Biochemist: The target is tropomodulin from Nitzschia inconspicua.

Target sequence: MCQLLQQLESNDITSLTLEASPKEALEKKKSDELIDALSKNTSVTTLTLQKDFLACLRGDVRSQLMQTIAKLPSLQSVTLGNSLLLAPDLTNLVVSAKSLCTVTLDEICLQGEPALVQDLQVALASHGKLKSFTMNNCMASNQEVDMKALENVKLGSTCAGGDAAIDPAADVDTAHAA

Starting minibinder: MKLTEEEYKKLAKLIFEKDITFDEFKEMIKKEAKGLKGEEKKKLLADVYDFYASNMEKIAKIYEELQQ

Predicted starting complex, target first:
């Protein structure tokens, strides 16, 4: 049933949570269809990728999804969980998603050389609208990476009061990756 | 981490017949690693992420073959 794909293409959804079991996540055709639908979407403001959704994707598909997410024009809040992620893909997300206010990483293993992680740190500090960057139980695949410096990055923008009543009446569908 | 063909088949069955999630797999590894220090434990967990990212397509193909 392609109800989620239809909702994405018609811009009927603002808050999207994606999760999957291993059986569901490894169907390449369904992941390609989801990525295509996301690439056309202009309504999603809040995206949560949790459980096995990212972990079970092929590495090239995961990177393609990250690049697609970075181009979402309305994206304000993203939660990424339970996966290995490439530092350049996160840097591109921060550089490209100009409306982004909140980034949460849950159980992420960050892959990249120290110079590439430094690029991410610079992107976070220079974004301008980012209010929150949170890392919960995250690690680096390269032991030379200073994750404490990344966790403690000073964000370049401070909104007075932190008013966050942004999502008044969003429909939320949980979808399994294909 | 180097696995034999038999070990891949066993993992394929475990993951896809029992629907073992990545979180469950991580907890199993953490349990086996109780004696490790913080940095050694972090390295082991990073290796688990790399293993999953590198092998899930292969494991899925093996499972599909086992359904024959």
């Amino acid at each position: 049933m392609c109800q989620l794909l239809q909702q994405l293409e018609s811009n009927d959804i603002t808050s999207l949570t994606l999760e999957a079991s291993p059986k569901e996540a490894l169907e390449k055709k369904k992941s390609d269809e989801l990525i295509d639908a996301l690439s056309k979407n202009t309504s999603v403001t809040t995206l949560t990728l949790q459980k096995d959704f990212l972990a079970c994707l092929r590495g090239d598909v995961r990177s393609q999804l990250m690049q697609t997410i970075a181009k979402l024009p309305s994206l304000q809040s993203v939660t990424l969980g339970n996966s290995l992620l490439l530092a350049p893909d996160l840097t591109n997300l921060v550089v490209s998603a100009k409306s982004l206010c909140t980034v949460t990483l849950d159980e992420i293993c960050l892959q990249g050389e120290p110079a590439l992680v430094q690029d991410l740190q610079v992107a976070l500090a220079s974004h301008g609208k980012l209010k929150s960057f949170t890392m919960n139980n995250c690690m680096a695949s390269n032991q030379e990476v200073d994750m404490k410096a990344l966790e403690n990055v000073k964000l370049g923008s401070t909104c007075a009061g932190g008013d966050a009543a942004i999502d008044p009446a969003a429909d939320v569908d949980t979808a399994h990756a294909a | 981490m180097k696995l034999t063909e038999e070990e891949y088949k066993k993992l394929a069955k475990l993951i896809f017949e029992k629907d073992i999630t990545f979180d469950e797999f991580k907890e199993m590894i953490k349990k086996e690693a109780k004696g490790l220090k913080g940095e050694e434990k972090k390295k082991l967990l990073a290796d688990v992420y790399d293993f999953y990212a590198s092998n899930m397509e292969k494991i899925a193909k093996i499972y599909e073959e086992l359904q024959q």

Structural biologist: All structures and outcomes here are computed predictions, and none has been confirmed by experiment.

Biochemist: The first round is Ile15Leu + Phe16Val + Phe22Leu + Met56Phe. What do the original residues touch, and what happens?

Structural biologist: Binder Ile15 rests on target Pro22, and Phe16 on target Pro22, Lys23 and Leu26, with a backbone hydrogen bond to Lys23. Binder Phe22 meets target Ala55 and Asn82 and bonds through its backbone to Asp52, while Met56 touches target Leu26. The variant scores below the starting design, which remains our reference, the best so far. It has no reliably predicted pose, and no single change can be blamed.

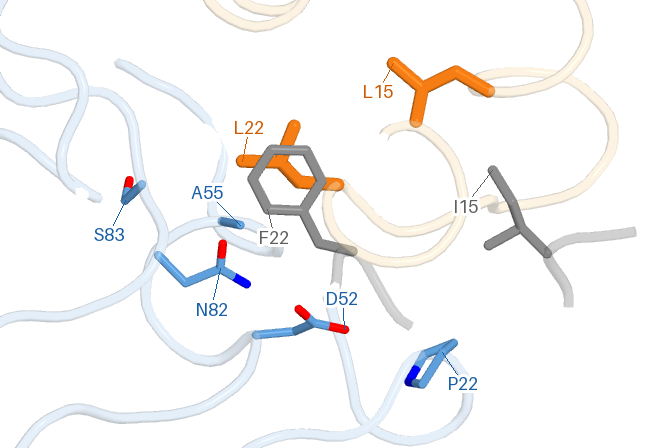
Phe22Leu and Ile15Leu, with old side chains in gray, new ones in orange, and target Pro22, Asp52, Ala55 and Asn82 in blue. Each close-up shows one of several predicted models, with close polar atoms joined by dashes; the discussion ignores those that don't recur across predictions.

Biochemist: What about Tyr49Trp, in helix 3?

Structural biologist: Tyr49 lies against target Ser83, Leu84, Glu107, Cys109 and Met139, and hydrogen-bonds to the Glu107 backbone. Tryptophan scores below the reference. The binder's placement becomes uncertain, perhaps because the larger ring fits poorly and lacks the hydroxyl.

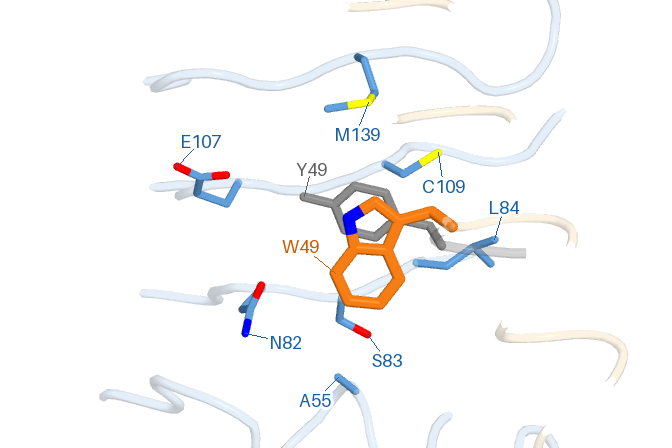
Tyr49Trp among target Ser83, Leu84, Glu107, Cys109 and Met139.

Biochemist: And Lys43Gln, in the same helix?

Structural biologist: Lys43 only grazes target Gln143. This change scores above the reference and is kept. The new glutamine rests against Gln143 and hydrogen-bonds to it, plausibly because amides can both donate and accept. Elsewhere, binder Asp19 gains a hydrogen bond to the backbone of target Lys23, and binder Tyr63 reaches target Leu26, so the benefit may not be purely local.

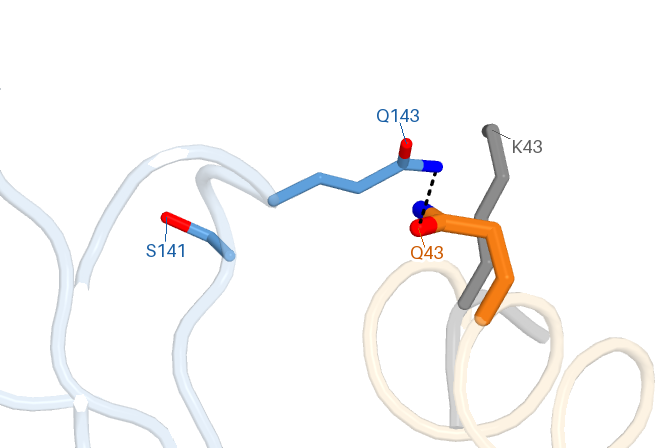
Lys43Gln beside target Ser141 and Gln143.

Biochemist: How does Leu45Met fare on that background?

Structural biologist: Leu45, also in helix 3, contacts target Met139. Methionine scores above the reference and carries forward. Its partner is still Met139, so the contacts alone don't explain the gain. A flexible, unbranched chain may settle against it more closely.

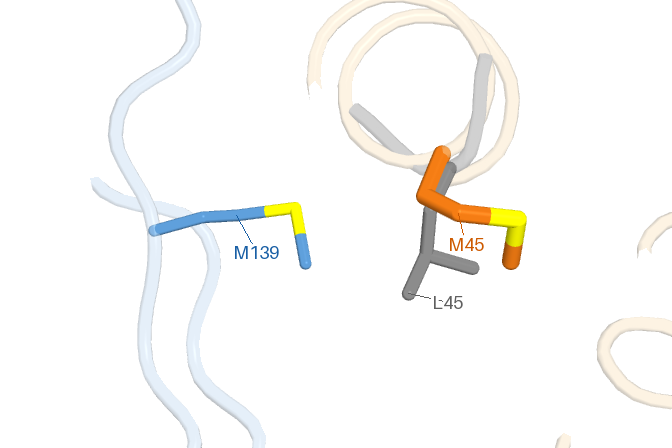
Leu45Met beside target Met139.

Biochemist: Phe22Tyr adds a hydroxyl in helix 2. What follows?

Structural biologist: Phe22 sits on target Ala55 and Asn82, its backbone bonded to Asp52. The tyrosine version scores far below the reference. No dependable pose emerges, but the site may lack room or a partner for the hydroxyl.

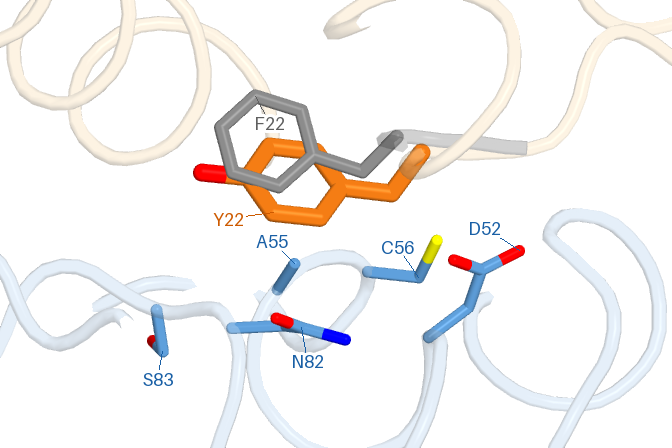
Phe22Tyr with target Asp52, Ala55, Cys56, Asn82 and Ser83.

Biochemist: What does Ile15Tyr do in helix 1?

Structural biologist: Ile15 leans on target Pro22. With tyrosine, the design scores far below the reference and cannot be placed with confidence. A long aromatic side chain is probably too bulky for this small nonpolar contact.

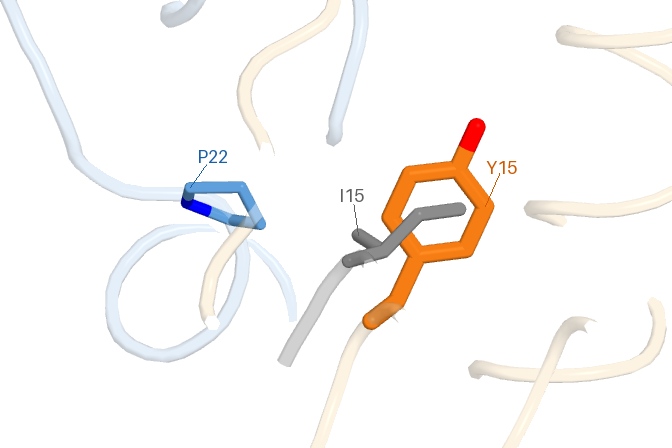
Ile15Tyr next to target Pro22.

Biochemist: And next door, Phe16Ile?

Structural biologist: In the reference, Phe16 covers target Pro22 and Leu26. Isoleucine scores far below it. The new side chain only skims target Lys23 and Leu26, although binder Tyr52 picks up target Cys56. Being hydrophobic seems insufficient here without the ring's reach and broad face.

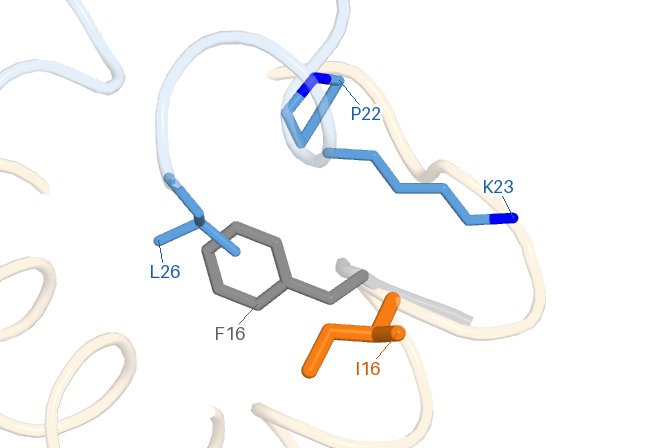
Phe16Ile with target Pro22, Lys23 and Leu26.

Biochemist: Back in helix 3, what comes of Tyr52Ile?

Structural biologist: Tyr52 lies over target Ala55. This round scores far below the reference, and the arrangement of the complex is unresolved. A short, branched side chain may be unable to reach across to so small a partner.

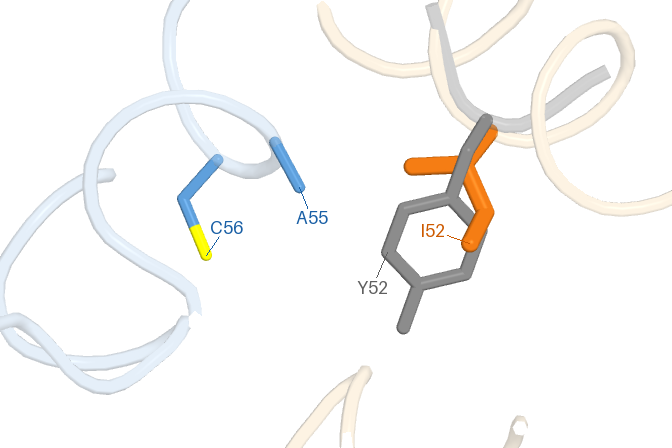
Tyr52Ile near target Ala55 and Cys56.

Biochemist: How about Lys26Leu, in helix 2?

Structural biologist: Lys26 forms a hydrogen bond with target Asn82 and a salt bridge with target Glu107. Leucine scores far below the reference. There is no trustworthy pose to inspect, but its side chain can make neither interaction, which is the likely cost.

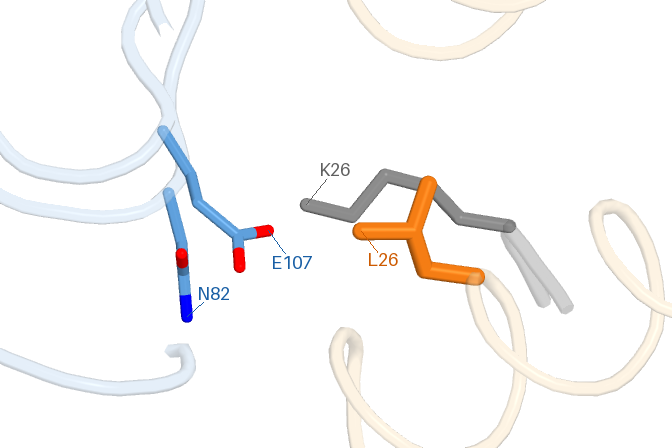
Lys26Leu with target Asn82 and Glu107.

Biochemist: Next is Phe16Ile + Phe22Asp + Gln43Asn + Glu57Gln. How does it compare?

Structural biologist: Binder Phe16 touches target Pro22 and Leu26, and Phe22 engages target Asp52, Ala55 and Asn82. Gln43 hydrogen-bonds to target Gln143, and Glu57, in helix 3, makes a salt bridge with target Arg58. The combination scores far below the reference, with no settled pose. Phe16Ile was already very costly alone, and the effects of the others cannot be separated.

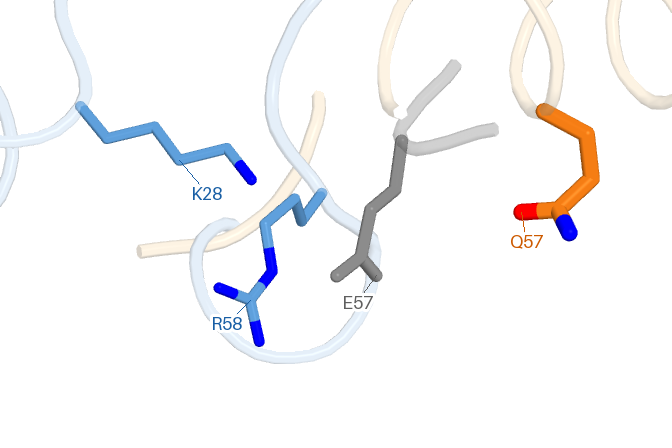
Glu57Gln near target Lys28 and Arg58, with the variant laid onto the earlier design's pose.

Biochemist: What does Phe16Ser do by itself?

Structural biologist: It removes the ring lying on target Pro22 and Leu26, and it scores below the reference. Serine makes only a faint contact with target Lys23, again suggesting that the ring matters. The contacts don't explain why serine costs less than isoleucine.

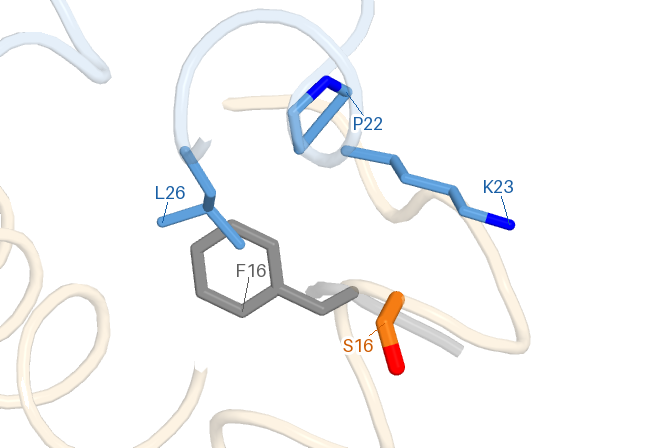
Phe16Ser with target Pro22, Lys23 and Leu26.

Biochemist: And Asp23Glu, in helix 2?

Structural biologist: Binder Asp23 now just brushes target Asp52 and Asn82. Glutamate scores about level with the reference, so aspartate stays. The longer chain lightly touches those residues and target Lys51. Keeping the same charge at a loose contact probably alters little.

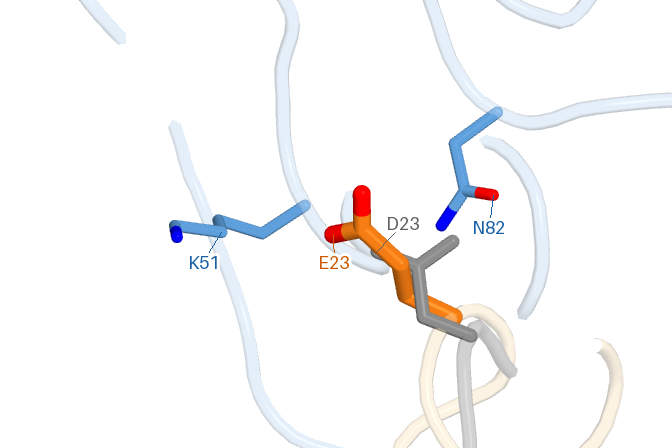
Asp23Glu near target Lys51 and Asn82.

Biochemist: What happens with Tyr8Phe + Gln43Lys + Glu57Asp + Ala60Ile?

Structural biologist: Tyr8, in helix 1, has no persistent target contact. In helix 3, Gln43 bonds to target Gln143, Glu57 pairs with target Arg58, and Ala60 scarcely reaches target Leu26. The set scores above the reference, and all four changes carry forward.

Phe8 still has no steady partner, and the restored Lys43 touches Gln143 without the hydrogen bond. Asp57 stays against Arg58 but trades the salt bridge for a hydrogen bond to the backbone of target Gly59. Ile60 nestles against target Leu26 and Arg58, and binder Ala46 gains target Met139. The added nonpolar bulk at position 60 may help, but this round cannot assign credit.

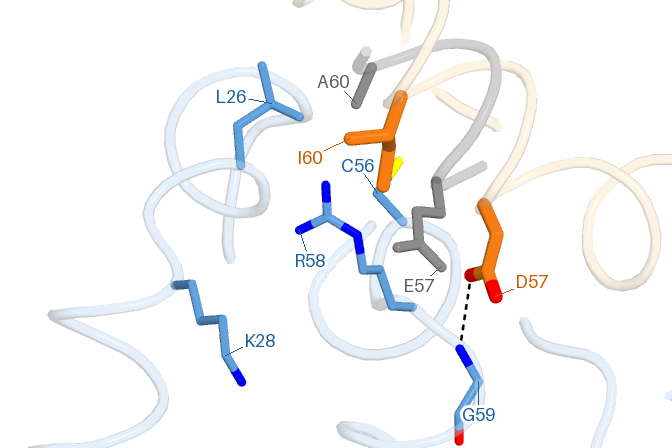
Glu57Asp and Ala60Ile with target Leu26, Arg58 and Gly59.

Biochemist: How does Asp50Val, in helix 3, turn out?

Structural biologist: Asp50 hydrogen-bonds to target Gln111. Valine scores above the reference and is retained. It makes only glancing contact with target Leu84, Gln111 and Ser141. Meanwhile, binder Tyr49 gains a further hydrogen bond to target Glu107, and binder Asp23 no longer sits close to that residue's like charge. Those shifts, or removing a charge beside nonpolar Leu84, may outweigh the lost bond.

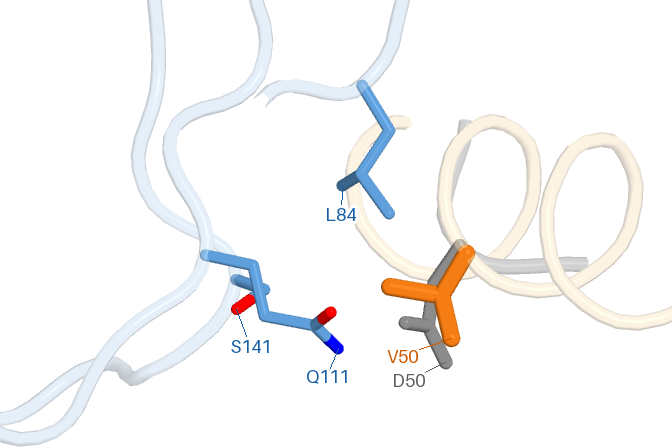
Asp50Val with target Leu84, Gln111 and Ser141.

Biochemist: What is the effect of Ile60Ala?

Structural biologist: Ile60 spans target Leu26 and Arg58. Going back to alanine scores below the reference, so isoleucine stays. Ala60 keeps Arg58 but loses Leu26. Binder Ile15 and Phe16 also come away from target Pro22, and Phe16 from Leu26. In exchange, the Phe16 backbone bonds to target Lys23, binder Tyr52 meets target Cys56, and binder Ile59 meets Leu26. This isolates a contribution from Ile60, which may help seat helix 1 as well as covering Leu26.

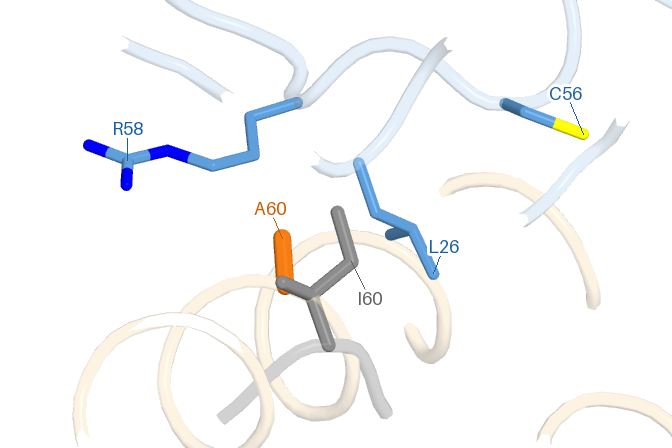
Ile60Ala with target Leu26, Cys56 and Arg58.

Biochemist: Which design is best overall?

Structural biologist: The one from the Asp50Val round, which differs from the start by Tyr8Phe + Leu45Met + Asp50Val + Glu57Asp + Ala60Ile. It scores far above the starting design, and its interface is confidently predicted.

Final sequence: MKLTEEEFKKLAKLIFEKDITFDEFKEMIKKEAKGLKGEEKKKLMADVYVFYASNMDKIIKIYEELQQ

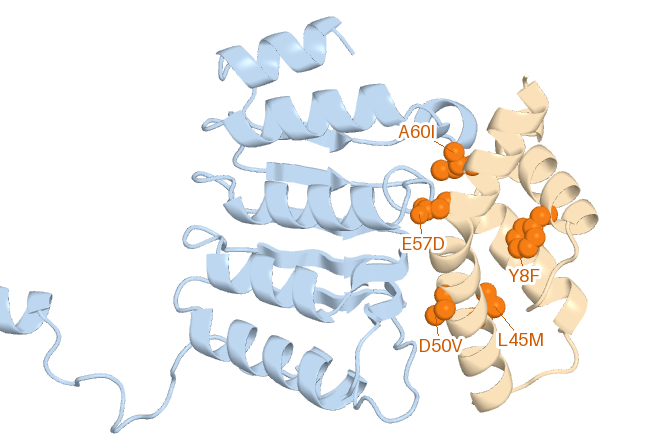
The whole final complex, with the target in pale blue, the binder in pale orange, and side chains that differ from the start as orange spheres.

Biochemist: So what does this target want from a binder?

Structural biologist: The predictions favor closely fitted aromatic side chains: binder Phe16 on target Pro22, Leu26 and Cys56, binder Phe22 and Tyr52 around target Ala55, and binder Tyr49 across the target's Leu84 and Cys109 patch, bonded to Glu107. They also favor a positive hydrogen-bond donor, binder Lys26, facing target Asn82 and Glu107.

Around these, they prefer nonpolar binder residues: Ile15 on target Pro22, Met45 on target Met139, Val50 near target Leu84, and Ile60 on target Leu26 and Arg58. Binder position 23 accepts either acidic residue, while the separate value of Phe8 and Asp57 is unknown. Glutamine beats lysine at position 43 when tested alone, though the best design does without it.

The changes to avoid, by these predictions, are removing the ring at binder position 16 or 52, enlarging the side chain at 15, 22 or 49, making 26 nonpolar, and shrinking 60.